Researcher: The target is a RanBP2-type domain-containing protein from Gammaproteobacteria.

Target sequence: MKLIYTNENRFLVSNIKNIIQNAGIEIFLKNEYVAGGAGGLSPFDTWLEVWVEKDADYDRAMQLINNLQTTKNAADWVCPVCNETNNASFDFCWQCQHEREK

Starting minibinder: GPSFEELLEMFLIRMNEEVDDPNVAEYYKRYMKAKSSSKRRKILLSILRNWPGAFQEFIKQLQ

Folding the sequences together gives this model.
């Protein structure tokens, strides 16, 4: 087992977990039940940790996480239909709804 | 109870409040400026597509 991601924010951890699991990689979550429903009243007590079950999956899991950072920092794109500038995270033009594709 | 669209709006607001991510802030900005219900709905569906695991956590916290 190897650690691939840790964060105090449950939204970010749950999103990483979803992406890694959808790629067919077995994962284990540590400290899930310690960060209670009060939204982590003490951020220094426990950070949530995502682990791969199989060491052989580590590099592939890390590549998926790195791809998220690359997408997050990707350049804006210009809609070919209405010329509106769109953040890289939009898979369609927010103004005219034109699908971003090739 | 809230409709699915209302849940997505609550999720976007919660993400903008709790997640320090400029992409989330951009979704919030565009949603607040959108005047058509069709554009608003498509933006909400797109935040779900981009952060599905975060949405699952949001729903879990409501229960």
């Amino acid at each position: 087992m190897k650690l691939i991601y840790t964060n105090e924010n449950r939204f970010l951890v749950s999103n990483i977990k979803n992406i890694i699991q959808n790629a067919g990689i077995e994962i284990f979550l540590k400290n899930e039940y310690v960060a209670g429903g009060a939204g982590g009243l003490s951020p220094f007590d426990t950070w949530l940790e995502v682990w791969v079950e199989k060491d052989a999956d580590y590099d592939r899991a890390m590549q998926l996480i790195n791809n998220l950072q690359t997408t997050k920092n990707a350049a804006d794109w210009v809609c070919p239909v209405c010329n509106e500038t769109n953040n890289a995270s939009f898979d369609f033009c927010w103004q005219c709804q034109h699908e971003r594709e090739k | 109870g809230p409709s699915f669209e209302e849940l997505l709006e609550m999720f976007l607001i919660r993400m903008n409040e709790e997640v320090d991510d400029p992409n989330v802030a951009e979704y919030y900005k565009r949603y607040m400026k959108a005047k058509s219900s069709s554009k608003r709905r498509k933006i909400l569906l797109s935040i779900l597509r981009n952060w599905p695991g975060a949405f699952q956590e949001f729903i879990k916290q409501l229960q």

Modeller: All structures and binding outcomes here are computed predictions, not measurements.

Researcher: What do the binder mutations Y27G and R49Q do?

Modeller: Predicted binding is reduced, so the starting design remains the baseline. In helix 2, glycine removes a ring that lies against target S89 and F90 and hydrogen-bonds to the S89 backbone. In helix 3, glutamine gives up the salt bridge to target D91. Either loss could matter.

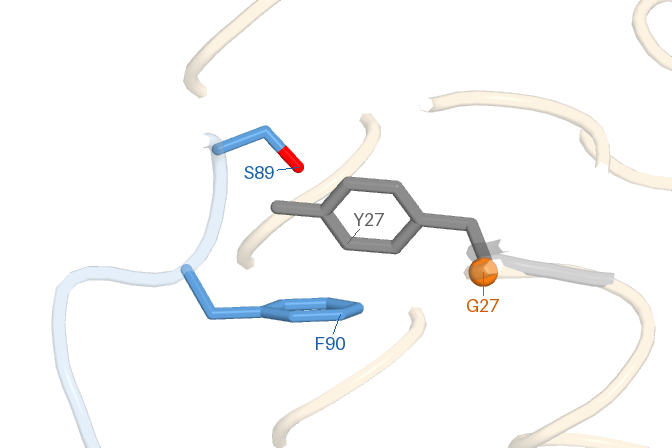
Y27G beside target S89 and F90, with the old side chain gray, the new orange and target residues blue. Each close-up shows one of several predicted models, with close polar atoms joined by dashes; the text follows the consensus of the predictions, so the two can differ.

Researcher: What about R30F with G53S?

Modeller: The modelled interaction gets much weaker, with no reliable placement of the binder. In the baseline, R30 rests on target F90 and W94, and the G53 backbone hydrogen-bonds to target N15. Serine might crowd that close approach.

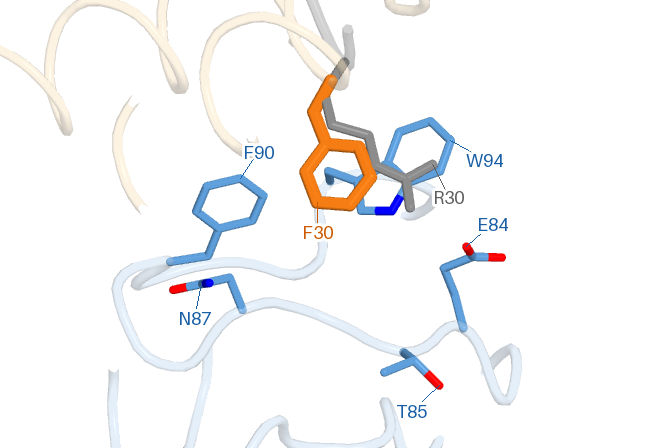
R30F near target F90 and W94.

Researcher: And R14T with E57I?

Modeller: They are expected to reduce affinity sharply. Both positions still touch target F11, but isoleucine in helix 4 loses glutamate's contact with target R10 and its hydrogen bond to S14. That patch may need a polar partner.

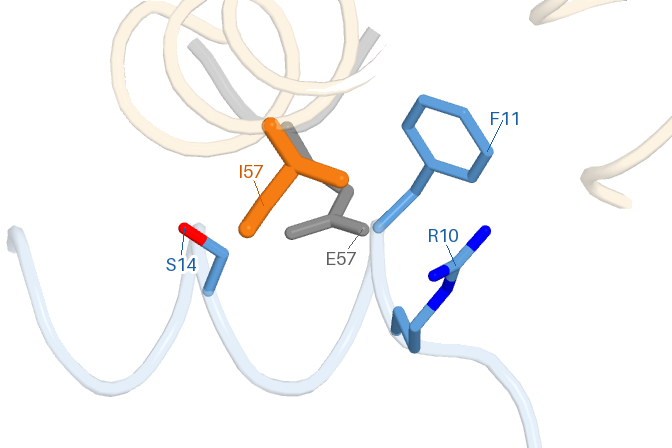
E57I beside target R10, F11 and S14.

Researcher: How do V19T, E26R, Q56F and E57Q fare together?

Modeller: Predicted binding is greatly reduced. The mutations alter the binder's partners for target F11, L12, N87 and R10, but without a dependable pose the cause stays open.

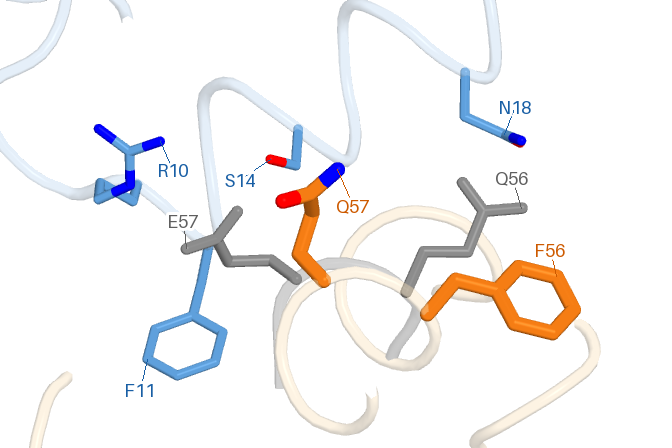
E57Q and Q56F laid onto the baseline pose, near target R10, F11, S14 and N18.

Researcher: What about E18Q, S46A, A54K and F58Y?

Modeller: The modelled interaction is far weaker, again with an uncertain pose. Binder A54 normally sits against target F11, its backbone bonded to N15, so lysine may not fit. S46A also removes the hydroxyl that bonds to target D91.

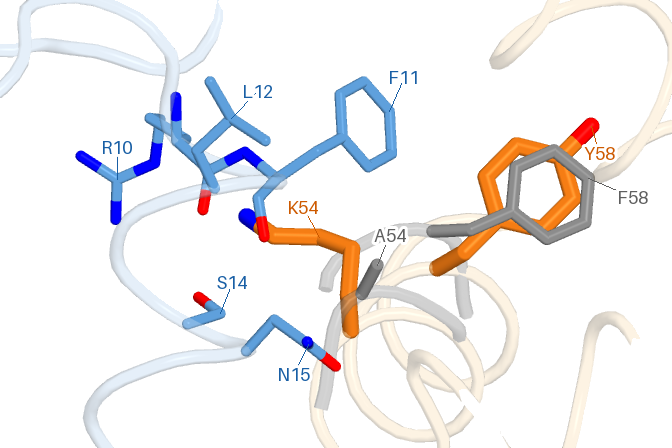
A54K and F58Y laid onto the baseline pose, near target F11 and N15.

Researcher: And Y27F, R30K, A34Q and Q56E?

Modeller: Predicted binding is improved, and all four enter the baseline. F27 keeps a ring against target F90 despite losing tyrosine's hydrogen bond, and K30 still covers F90 and W94. Loop residue Q34, unlike alanine, touches target W94 and hydrogen-bonds to its backbone, while binder K33 also reaches W94. E56 stays peripheral. Fuller engagement of W94 plausibly helps, though no mutation is isolated.

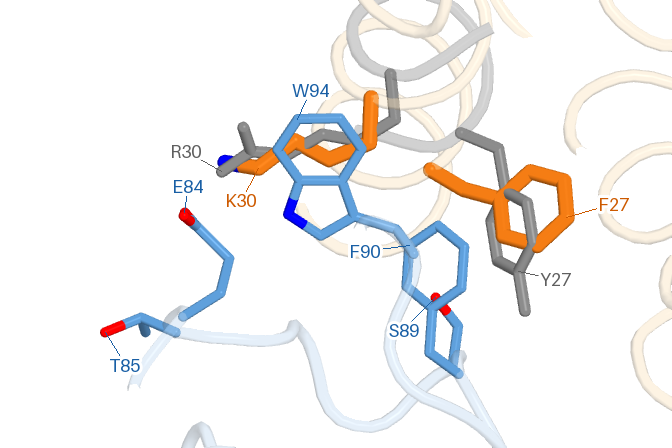
R30K and Y27F near target S89, F90 and W94.

Researcher: What do N23D and R49K do on that baseline?

Modeller: They reduce predicted binding and are dropped. D23 keeps a hydrogen bond to target N87 but loses one to the K72 backbone, perhaps because aspartate lacks asparagine's donor. In this mutant, K49 also misses the salt bridge to target D91.

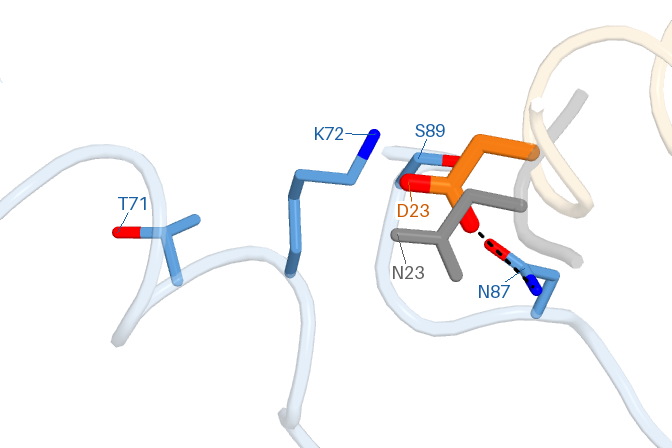
N23D among target K72, N87 and S89.

Researcher: How about I43W with E56T?

Modeller: Expected affinity drops steeply. Tryptophan in helix 3 adds target W94 to isoleucine's contacts with F90 and F92, but binder K33 loses its contact with W94 and Q34 its hydrogen bond. The bulky ring may displace useful neighbours. Position 56 has little contact either way.

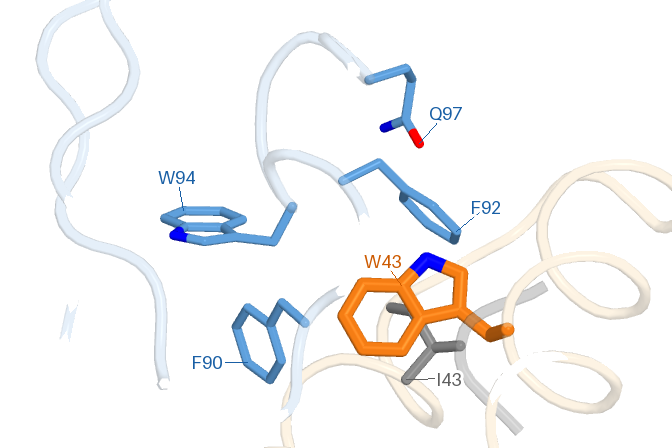
I43W against target F90, F92 and W94.

Researcher: And P22L, E26R, S38T and I43V?

Modeller: The modelled interaction gets much weaker. Valine touches target W94 instead of F90 and F92, and R26 only grazes target N87, where glutamate rests. Binder K33 and Q34 again loosen their hold on W94, which may contribute. Neither L22 nor T38 makes lasting contact.

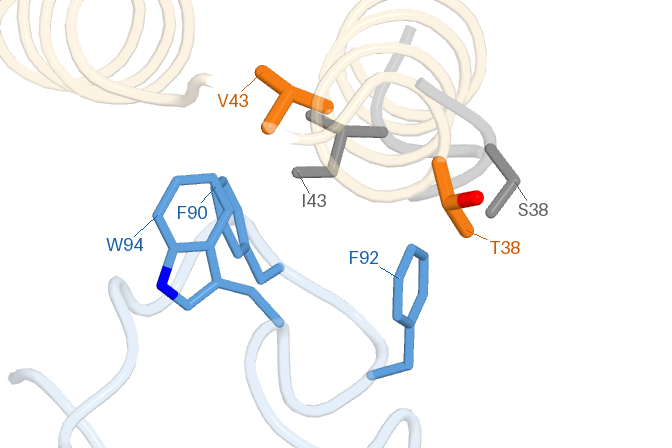
I43V and S38T with target F90, F92 and W94.

Researcher: What happens with E18N and K30V?

Modeller: Predicted binding is reduced. Both positions keep their partners, but binder K33 leaves target W94, Q34 loses its hydrogen bond, and I43 leaves target F90. Short, branched valine may support this cluster less well than lysine.

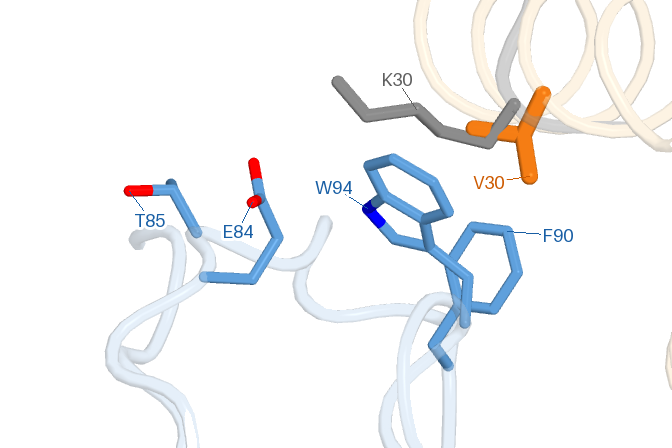
K30V near target F90 and W94.

Researcher: What about R49L with A54L?

Modeller: This pair is expected to reduce affinity greatly. L49 trades the salt bridge to target D91 for contact with F92 and Q97. L54 still touches target F11 and N15, but the binder shifts, possibly to accommodate it, and K30 comes off target F90.

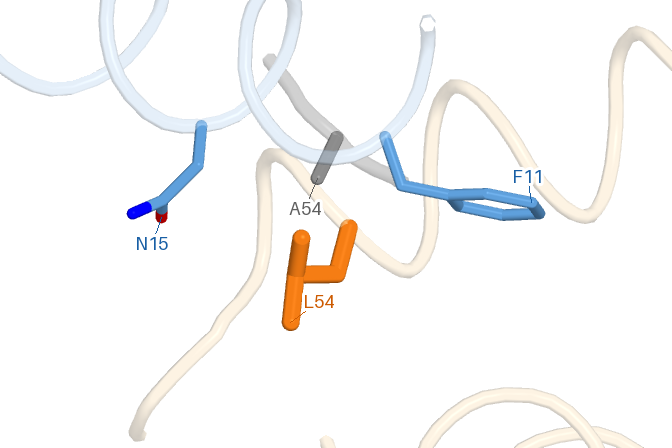
A54L beside target F11 and N15.

Researcher: And K42R with I47F?

Modeller: The modelled interaction gets stronger, making this mutant the baseline. In helix 3, arginine keeps lysine's contacts with target F92 and Q97 and its salt bridge to E99, adding hydrogen bonds to Q97's side chain and backbone. Its extra donors may explain the gain, although F47, which has no stable target contact, could act indirectly.

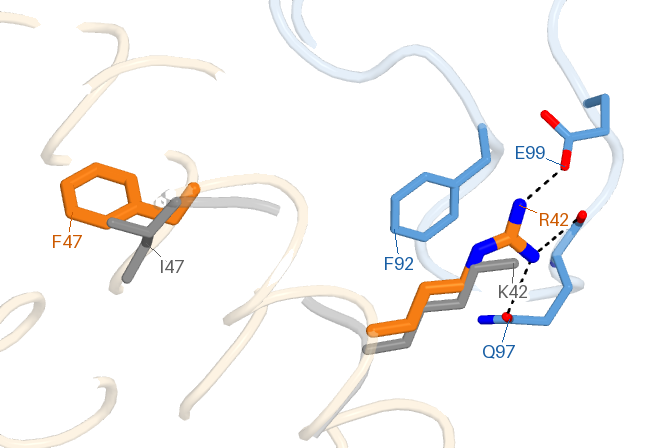
K42R and I47F with target F92, Q97 and E99.

Researcher: How do D21Y and R49K fare?

Modeller: They are expected to enhance affinity, and both join the baseline. Loop position 21 exchanges a salt bridge with target K72 for packing against L12 and K72, suggesting that a ring suits this spot. Here K49 retains the bridge to target D91, so lysine itself need not break it.

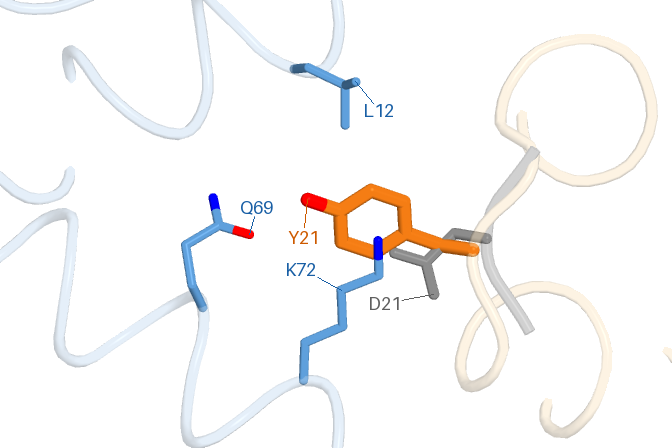
D21Y near target L12, Q69 and K72.

Researcher: What about R14I and M15I?

Modeller: Predicted binding is greatly reduced. Both helix 1 positions still touch target F11, so local contacts don't explain it. Elsewhere, binder R42 and N50 lose hydrogen bonds to target Q97 and S89, respectively.

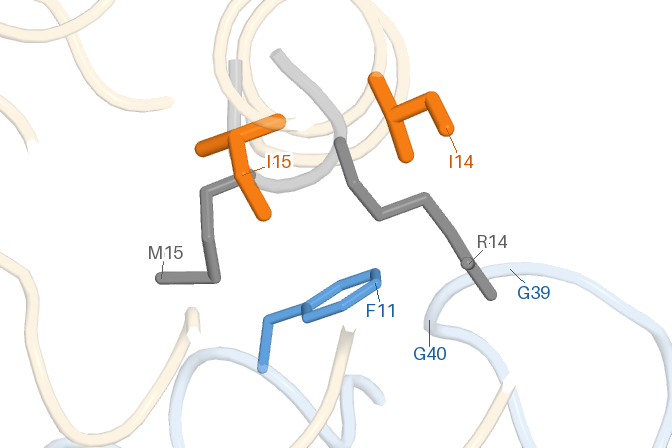
R14I and M15I near target F11, G39 and G40.

Researcher: And Y21I with A54E?

Modeller: Expected affinity falls sharply, and no trustworthy pose emerges. The ring against target L12 and K72 is gone, and a larger, charged residue replaces alanine beside target F11 and N15, where room may be limited.

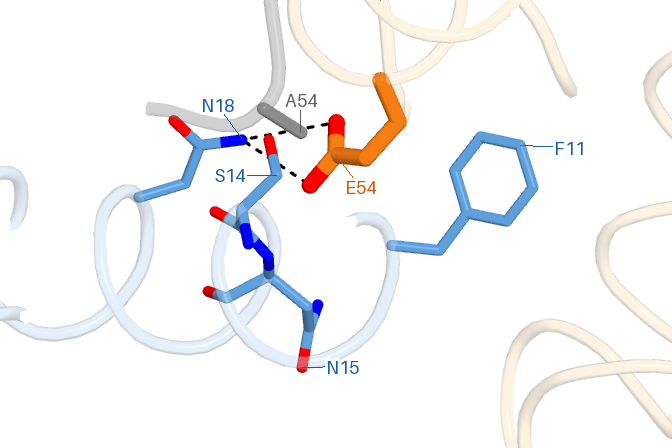
A54E with target F11, S14, N15 and N18.

Researcher: What do A54V and E57K do?

Modeller: They make the modelled interaction far weaker. Valine keeps alanine's packing but loses the backbone hydrogen bond to target N15. Reversing the charge at 57 removes the salt bridge to target R10 and the hydrogen bond to S14. Both could contribute.

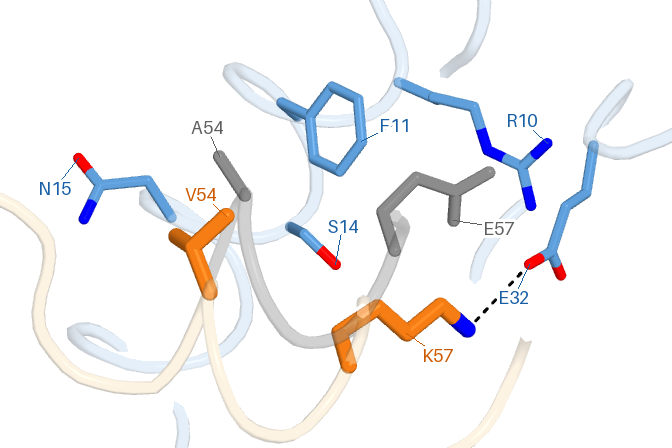
E57K and A54V near target R10, F11, S14 and N15.

Researcher: How about R42Q with E56L?

Modeller: Predicted binding is reduced. Q42 still hydrogen-bonds to target Q97 but loses F92 and the E99 salt bridge, suggesting that charge and reach matter here. Position 56 remains marginal.

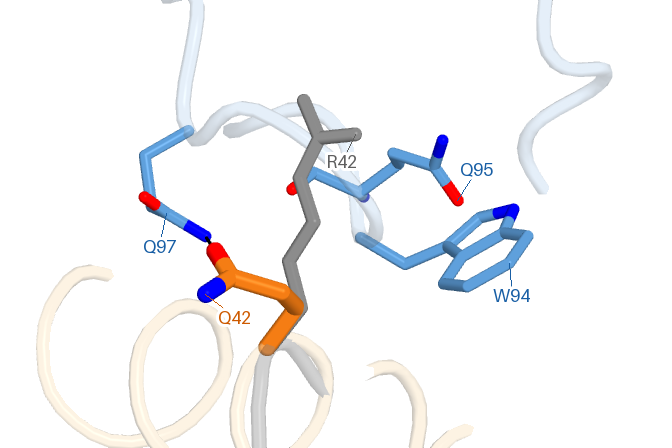
R42Q near target W94, Q95 and Q97, with the old binder laid onto the new pose.

Researcher: And V19G with R42K?

Modeller: A large reduction in affinity is predicted. Glycine loses valine's hydrophobic contact with target F11 and L12, the binder shifts, and K42 only brushes target Q95 and Q97. Lysine engages the target well in earlier baselines, so the missing valine may be the larger problem.

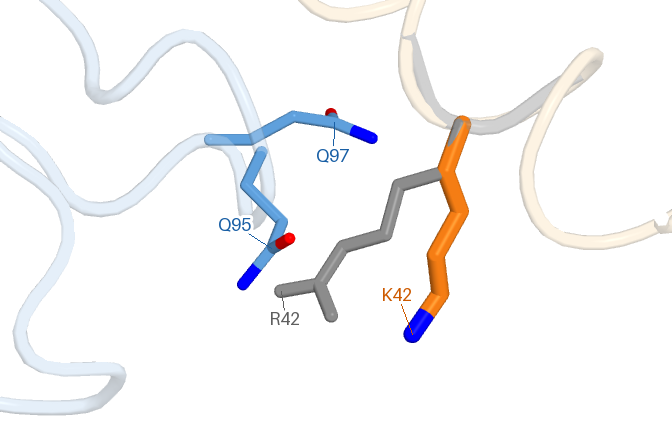
R42K near target Q95 and Q97, with the old binder laid onto the new pose.

Researcher: Which design is best overall?

Modeller: The baseline carrying D21Y, Y27F, R30K, A34Q, K42R, I47F, R49K and Q56E, whose predicted binding is much improved over the start.

Final sequence: GPSFEELLEMFLIRMNEEVDYPNVAEFYKKYMKQKSSSKRRRILLSFLKNWPGAFEEFIKQLQ

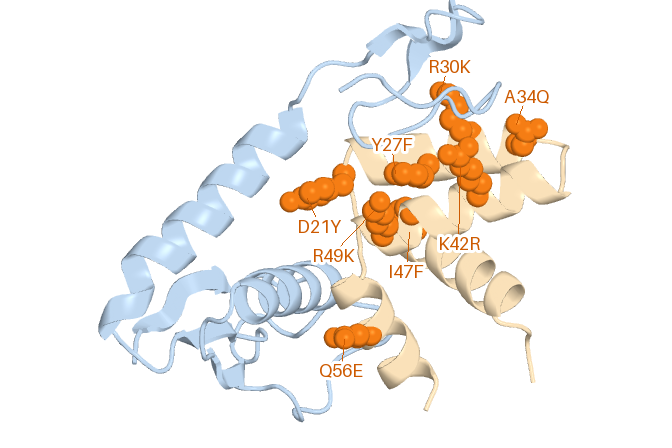
The final complex, with the target pale blue, the binder pale orange and changed side chains as orange spheres.

Researcher: What does this target want from a binder?

Modeller: The predictions favor covering two hydrophobic patches and pairing their polar edges, though combined mutations leave each position's role inferred.

Around target F11 and L12, they favor binder R14, M15 and E18, hydrophobic V19 and aromatic Y21. Small G53 and A54 bring the backbone to target N15, while acidic E57 pairs with target R10 and S14.

Around target F90, F92 and W94, they favor aromatic F27, long K30 and K33, hydrogen-bonding Q34 and medium-sized hydrophobic I43. Arginine at 42 suits target Q97 and E99, and a positive charge at 49 suits D91.

They argue against enlarging binder position 54, removing the acid at 57, resizing 43, neutralizing 42 or 49, and cutting 19 or 27 back to glycine.